# Side chains at the interface of a minibinder and a DUF3368 protein

The target was a DUF3368 domain-containing protein from the Bacteroidota/Chlorobiota group.

Target sequence: MIVVSDTSVIGNLLMVDKLHLLNALFEKVIIPDKVADELSALETFGYNVDNIFQAEIISVRSVKNREKVESLLEELDPGESEAIVLALELDIPLLLIDEKTGRAKAEELGIEVTGLLGILLRAKAKGSIPALKPIVDSLISDAKFFINDKLYKSVLLKARED

Starting binder sequence: SIMEELIKLVNRAIQFVQSLIEAVGSGSERADYIRSKLWIIYFGLKLLKFRLQNEDDPSARESEVENAENQ

Folding the sequences together gives this model.
Amino acid sequence: MIVVSDTSVIGNLLMVDKLHLLNALFEKVIIPDKVADELSALETFGYNVDNIFQAEIISVRSVKNREKVESLLEELDPGESEAIVLALELDIPLLLIDEKTGRAKAEELGIEVTGLLGILLRAKAKGSIPALKPIVDSLISDAKFFINDKLYKSVLLKARED
Amino acid sequence: SIMEELIKLVNRAIQFVQSLIEAVGSGSERADYIRSKLWIIYFGLKLLKFRLQNEDDPSARESEVENAENQ
Repeated sequence: MIVVSDTSVIGNLLMVDKLHLLNALFEKVIIPDKVADELSALETFGYNVDNIFQAEIISVRSVKNREKVESLLEELDPGESEAIVLALELDIPLLLIDEKTGRAKAEELGIEVTGLLGILLRAKAKGSIPALKPIVDSLISDAKFFINDKLYKSVLLKARED
Repeated sequence: SIMEELIKLVNRAIQFVQSLIEAVGSGSERADYIRSKLWIIYFGLKLLKFRLQNEDDPSARESEVENAENQ
């Protein structure tokens, strides 16, 4: 399965050293130039961003339809806008994205979305991880990934880790 | 609502910081230092936006978890 990704899913997985989970789920993860720029900037927090760009599963593609990107910039940032347009250009039906407005726009345009919690649930269902709770806990503490108490309990219940 | 207006203001701040990152350029230790600090601000604002949006309306992520495959 080939997917397009926004910054946050990849960046958060890098921050908790779980980038390899993408290999278990996807054949290829395509990112636009602005997402690559944002991921490179995680070096400022001390992360080894070479792990992203040396991974064969992740490839960078440039968006061609700059007019469509420009039209989305009123609501979305450049990374989100480029990711959505790239998914449309490549006829890729799934976008990895957590940001609320970007998720809503992608769905409006007929693109399916999944976020970081959905990725972890898929990884556990495939047997790629024995438990998602330690990873979610690391995301909260180390990557500052926001999860309210209700959502936290729901994901653990869904994973049968309550 | 007040929360919707705050999120709009954070969005404008994110766009402004991106413009500053582009304007600073590169090629000197001073420019690289400034860009590094602007990226720290950029990611801080993105985290703030994410938190505000999900405190205001958590339903999208709740639906995703509920609808996920039980495998």

All structures and binding outcomes here were predicted by computer rather than measured.

## Helices 2 and 3 near target F146 and E38

The predicted change in binding for R61K was a decrease. In binder helix 3, R61 had packed against target L151 and hydrogen-bonded to the backbone of target F146. Lysine kept the charge and the packing but lost the hydrogen bond, suggesting that positive charge alone was not enough here.

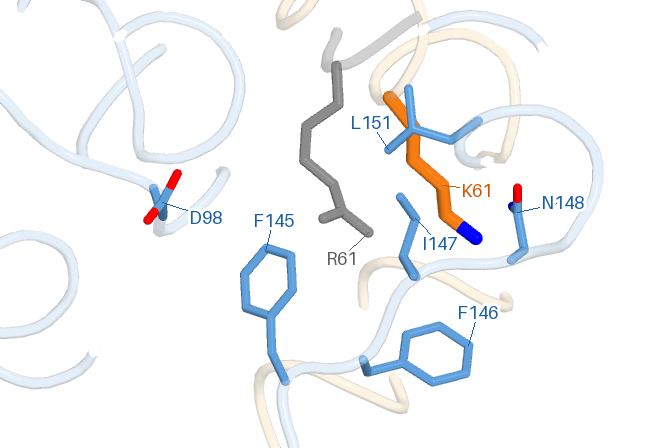
R61K, with the old side chain in gray, the new one in orange and target residues, including F146 and L151, in blue. The close-ups each come from a single predicted structure, whose polar contacts are dashed; a bond that most other predictions lack is treated as absent in the text.

For predicted binding to the target, W39E/R61Q was harmful. Glutamine preserved the contacts of R61. In helix 2, W39 had rested on target E38 and A41, whereas glutamate touched only A41. Replacing a broad ring with an acid near an acidic surface was a plausible cause, although the pair did not isolate it.

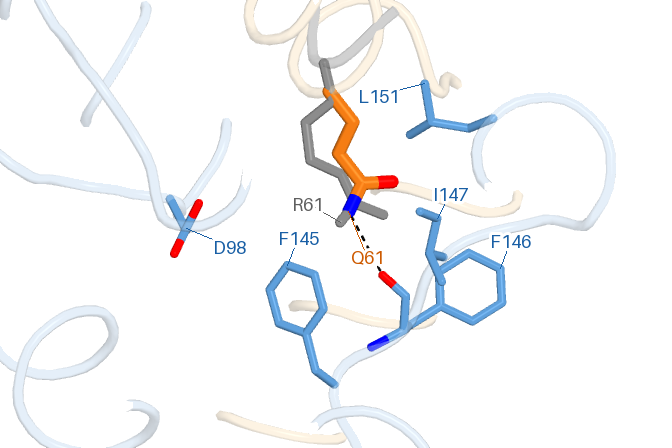
R61Q beside target F145, F146, I147 and L151.

Against the running best, still the starting binder, F43G/R51V was predicted to bind far more weakly. In helix 2, F43 had nestled among target E38, A41, L42 and F45, while R51 lay against target F146. Neither replacement held a lasting contact. Lost packing probably mattered, and glycine may also have loosened the helix.

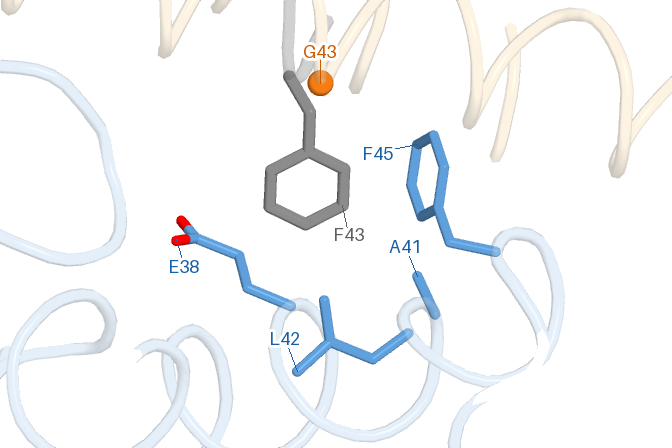
F43G with target E38, A41, L42 and F45.

Here Q18L/Y42R kept predicted binding about steady and was not retained. In helix 1, leucine touched target P78 as Q18 had. In helix 2, Y42 had packed against and hydrogen-bonded to target E38, and arginine instead formed salt bridges with target E38 and D77. One way of engaging this acidic patch apparently substituted for another.

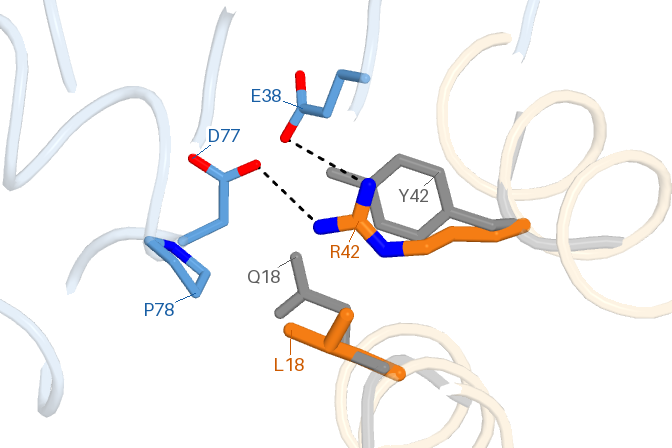
Q18L/Y42R near target E38, D77 and P78.

## The binder's C-terminal region and helix 2

With S36Y/Q71L, the predicted change in binding was a decrease. S36 in helix 2 had only grazed target T44, and tyrosine packed against it. At the binder's tail, leucine exchanged a faint contact with target R160 for packing against target R122. These added contacts did not explain the decline.

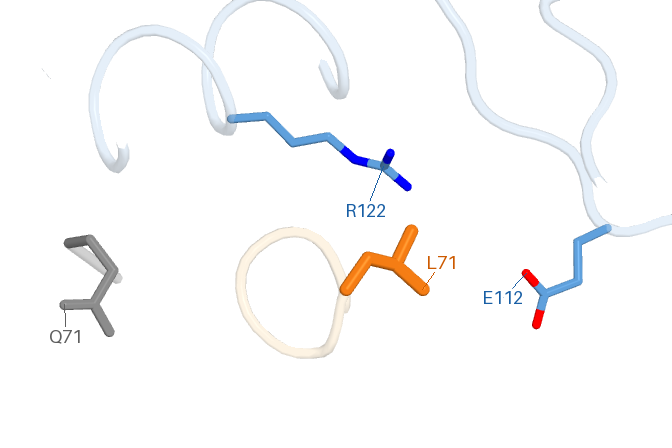
Q71L near target E112 and R122, with the old binder laid onto the new pose.

For modelled binding, E64W was detrimental. E64 in helix 3 had formed a salt bridge with target R103 and hydrogen bonds to target T114 and the G115 backbone. Tryptophan merely packed against target R103 and L117, and binder R61 lost its backbone hydrogen bond to target F146. A bulky ring seemed a poor substitute for a carboxylate among these polar groups.

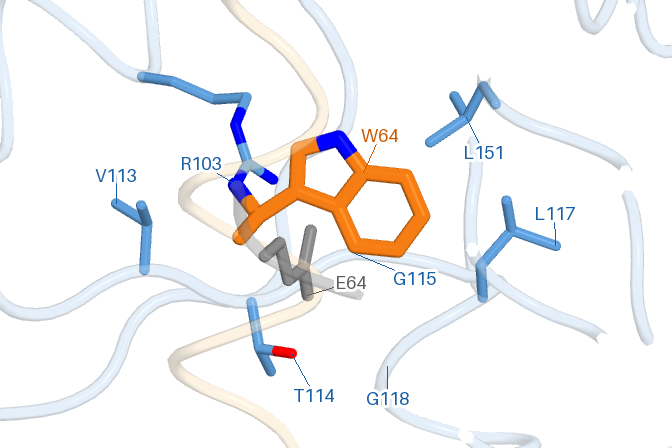
E64W among target R103, T114, G115 and L117.

Compared with the running best, Q71L alone was about equivalent in predicted binding. The tail residue went from brushing target R160 to brushing target R122, and the mutation was not kept. This pointed to S36Y, alone or in combination, as the liability in the earlier pair.

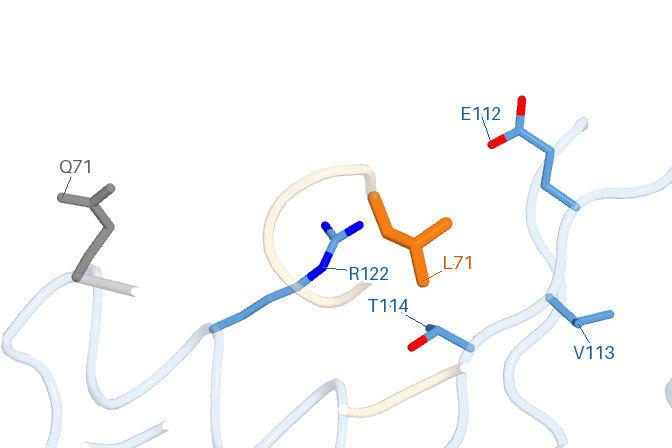
Q71L near target E112, T114 and R122, with the old binder superimposed on the new pose.

Here K49E/R51T lowered predicted binding. K49 in helix 2 had formed a salt bridge with target E99, whereas glutamate sat close to the like charges of target D77 and E80. Threonine at binder position 51 still touched target F146. Charge repulsion was therefore the likelier explanation, though neither mutation was tested alone.

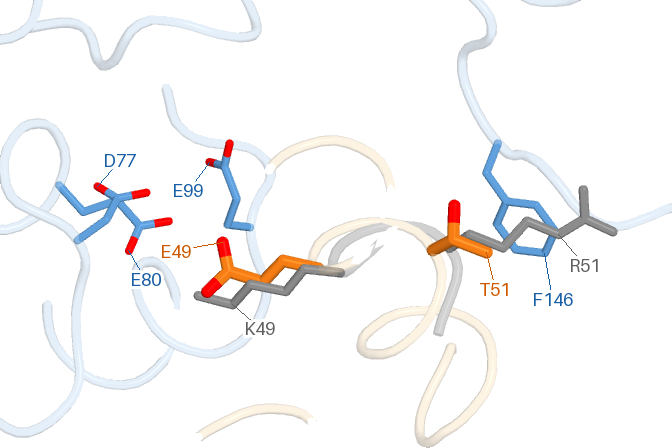
K49E/R51T with target D77, E80, E99 and F146.

The computed effect of E64Y/V65W on binding was a decrease. Tyrosine packed against target R103 and hydrogen-bonded to the target D98 backbone, but could not supply the salt bridge. Next along helix 3, tryptophan covered much the same patch as valine, including target L117, L121, L151 and V155. The result echoed E64W, although extra bulk at position 65 may have contributed.

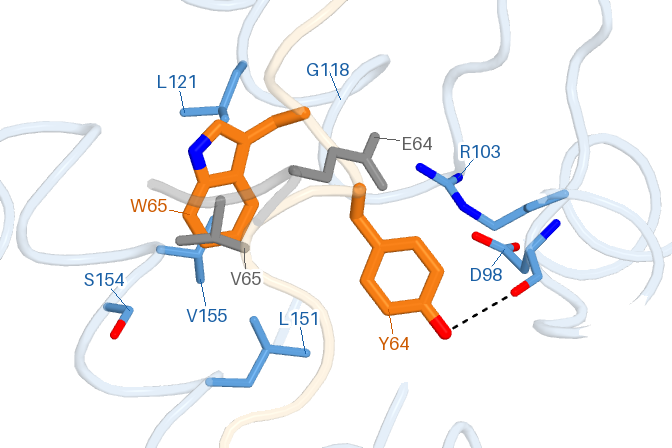
E64Y/V65W near target D98, R103, L121 and V155, with the old binder laid onto the new pose.

For predicted binding, Y42G was very harmful. Glycine gave up the tyrosine's packing and hydrogen bond with target E38 and offered nothing in their place. Since arginine had been tolerated alongside Q18L, this position seemed to need a side chain that could reach the acidic patch, support helix 2, or both.

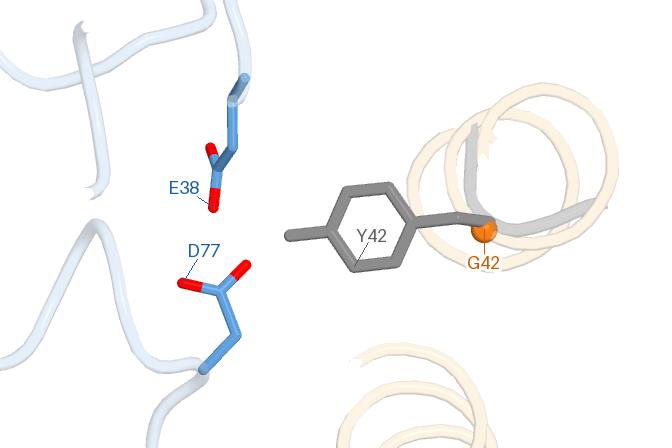
Y42G opposite target E38 and D77.

## The flanking helices 1 and 3

Against the running best, Q18Y/E69L gave stronger predicted binding. Tyrosine in helix 1 kept the contact with target P78 and also reached target K34. In helix 3, E69 had lacked a stable partner, whereas leucine settled against target L121, A125 and K158. Either mutation could have helped by burying more nonpolar surface, and this design replaced the starting binder as the running best.

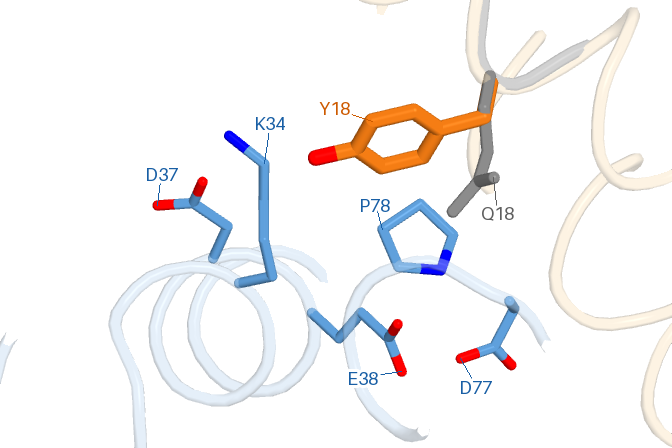
Q18Y with target K34, E38 and P78.

Here E64D raised predicted binding and was carried forward. Aspartate kept the salt bridge to target R103 and the hydrogen bond to the target G115 backbone, but lost contact with target G118. Like glutamate, it sat near the negative charge of target D98. Nearby, binder A60 gained packing against target K100, and binder S63 a hydrogen bond to target R103. The shorter acid may have let helix 3 seat better while preserving the charge pairing that the aromatic replacements had lost.

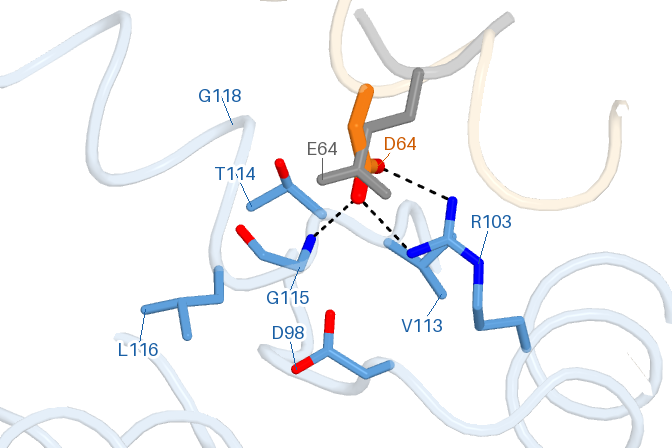
E64D among target D98, R103, T114 and G115.

The predicted change in binding for N11Q was essentially none, so asparagine stayed. In the running best, N11 in helix 1 hydrogen-bonded to the backbone of target E75, and the longer glutamine packed against that residue instead. The particular bond appeared to be replaceable.

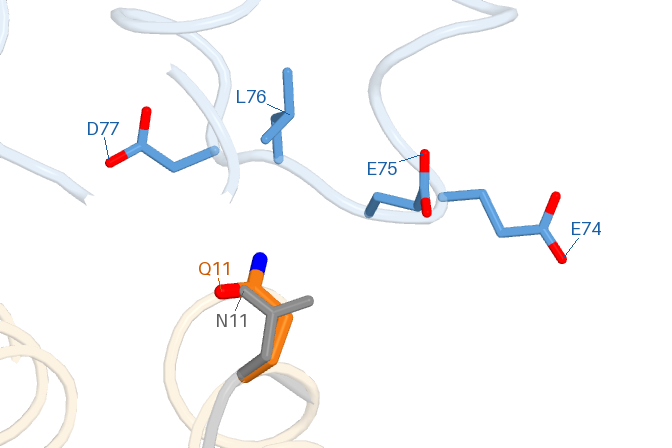
N11Q beside target E74, E75, L76 and D77.

For predicted binding to the target, R61Q/S63R was beneficial, and both mutations joined the running best. Glutamine again kept the packing against target L151 and the hydrogen bond to the target F146 backbone, the bond lysine had lost. Arginine at position 63 traded serine's hydrogen bond to target R103 for a salt bridge with target E107, despite lying near R103's positive charge. That bridge may have helped, but the two contributions were not separated.

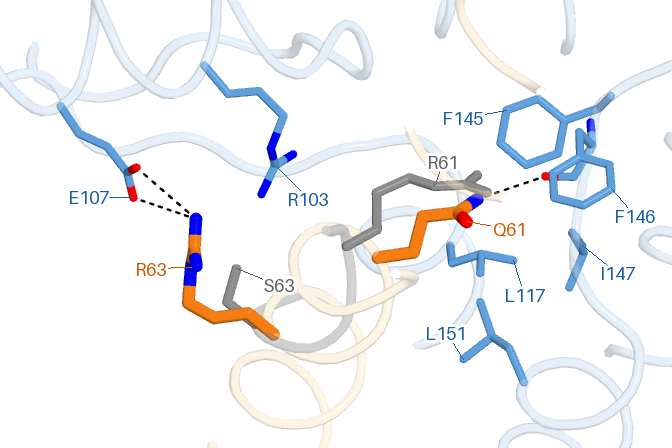
R61Q/S63R with target R103, E107, F146 and L151.

## The aromatic face of helix 2 and its neighbors

Set beside the running best, W39F was about equivalent in modelled binding and was not adopted. Phenylalanine lay against target E38 and A41 just as tryptophan had, suggesting that a smaller ring was enough to cover this stretch of target helix.

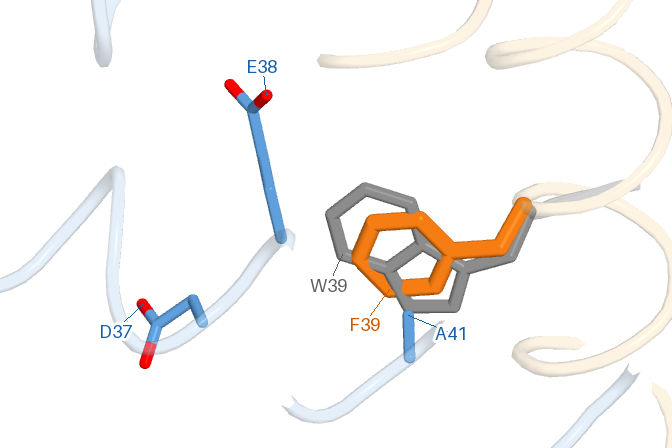
W39F against target D37, E38 and A41.

Here F50Q/R63G reduced predicted binding. F50 in helix 2 had packed against target D98, F145 and F146. Glutamine still touched the phenylalanines and added a hydrogen bond to the F146 backbone, but lost D98. Glycine at position 63 removed the salt bridge to target E107. The missing ring, the missing bridge or a more flexible helix 3 could each have been responsible.

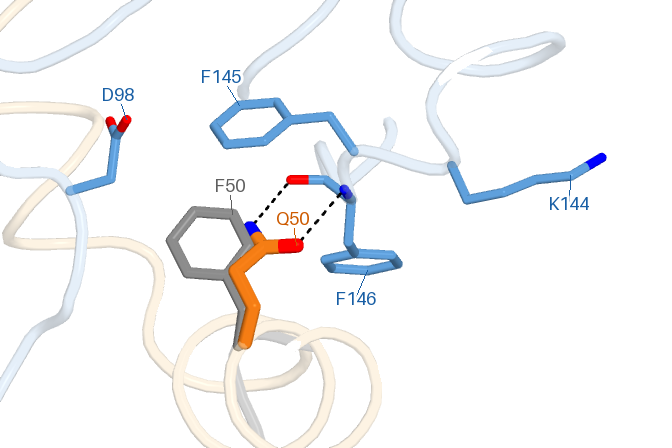
F50Q beside target D98, K144, F145 and F146.

With Q15L/W39Y, the expected change in binding was negligible, and the running best stood. In helix 1, leucine replaced a hydrogen bond to the target L76 backbone with packing against target D77. Tyrosine at position 39 kept contact with target A41 but not E38. Since glutamate had also lost that contact, its charge looked a likelier problem in W39E/R61Q than the lost packing.

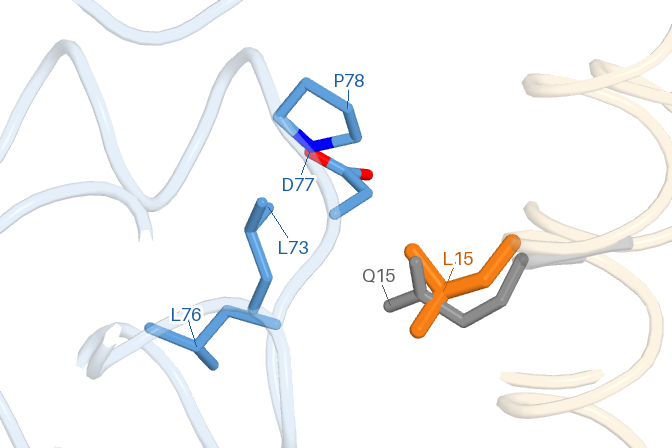
Q15L near target L73, L76, D77 and P78.

## Helix 3 beside target K100 and R103

For computed binding, A60D was inconsequential. A60 had packed against target K100 and R103, with a hydrogen bond from its own backbone to R103. Aspartate added salt bridges to both, but binder Q53 and D57 lost their backbone hydrogen bonds to target K100. The gains and losses may have cancelled, and alanine stayed.

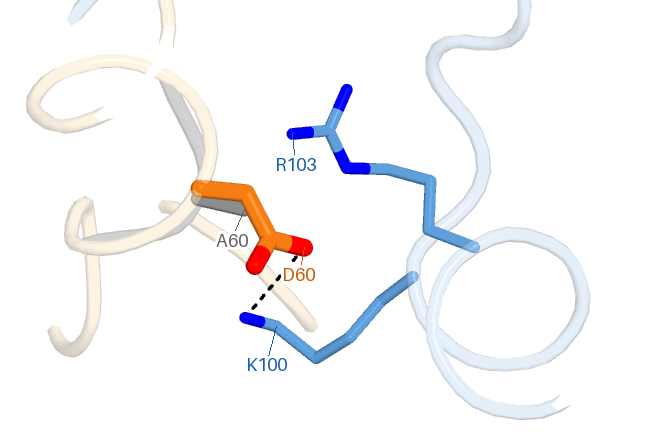
A60D with target K100 and R103.

Relative to the running best, A60S was about equivalent in predicted binding and was not kept. Serine retained the contact with target K100 and the backbone bond to target R103, while exchanging packing on R103 for a side-chain hydrogen bond. As with aspartate, extra polar contacts brought no clear advantage, perhaps because they competed with water.

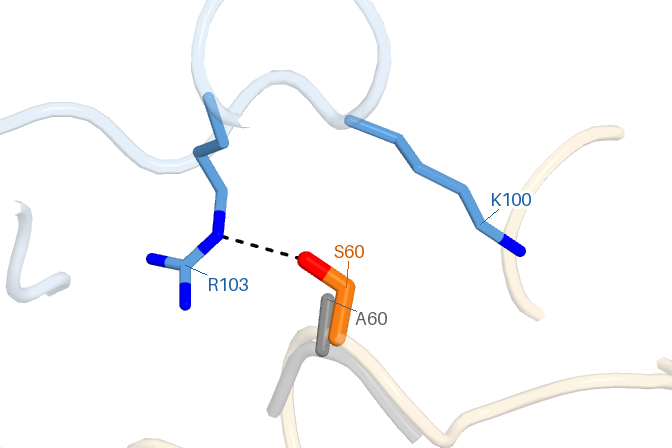
A60S with target K100 and R103.

## The interface as a whole

The best design overall carried Q18Y/R61Q/S63R/E64D/E69L and was predicted to bind far better than the starting binder, with a confidently modelled interface.

Final binder sequence: SIMEELIKLVNRAIQFVYSLIEAVGSGSERADYIRSKLWIIYFGLKLLKFRLQNEDDPSAQERDVENALNQ

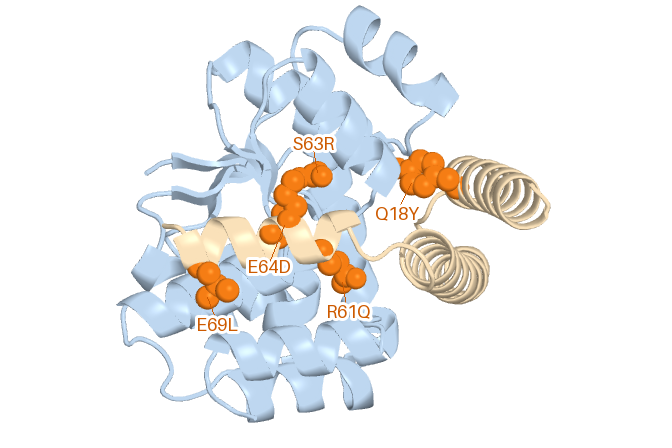
The final complex, with the target in pale blue, the binder in pale orange and side chains that differ from the start as orange spheres.

On binder helix 2, the predictions favored aromatic packing combined with positive charge. F43 covered the target surface around L42 and F45, F50 met target F145 and F146, and binder K46 and K49 paired with target D77, E80 and E99. Position 42 called for a long side chain with a polar end that could engage target E38, while position 39 accepted each aromatic residue tried.

On helix 3, they favored a hydrogen bond from position 61 to the target F146 backbone, an acid at 64 facing target R103, preferably aspartate, and retention of valine at 65 on the hydrophobic patch. Arginine at 63, leucine at 69 and tyrosine at 18 in helix 1 were favored too, though each only as part of a pair. Binder positions 11, 15, 60 and 71 tolerated the changes tried.

The predictions argued most directly against glycine at 42, lysine at 61 and a bulky ring at 64. Paired mutations also cautioned against acids at 39 or 49, tyrosine at 36, and removing the rings at 43 or 50.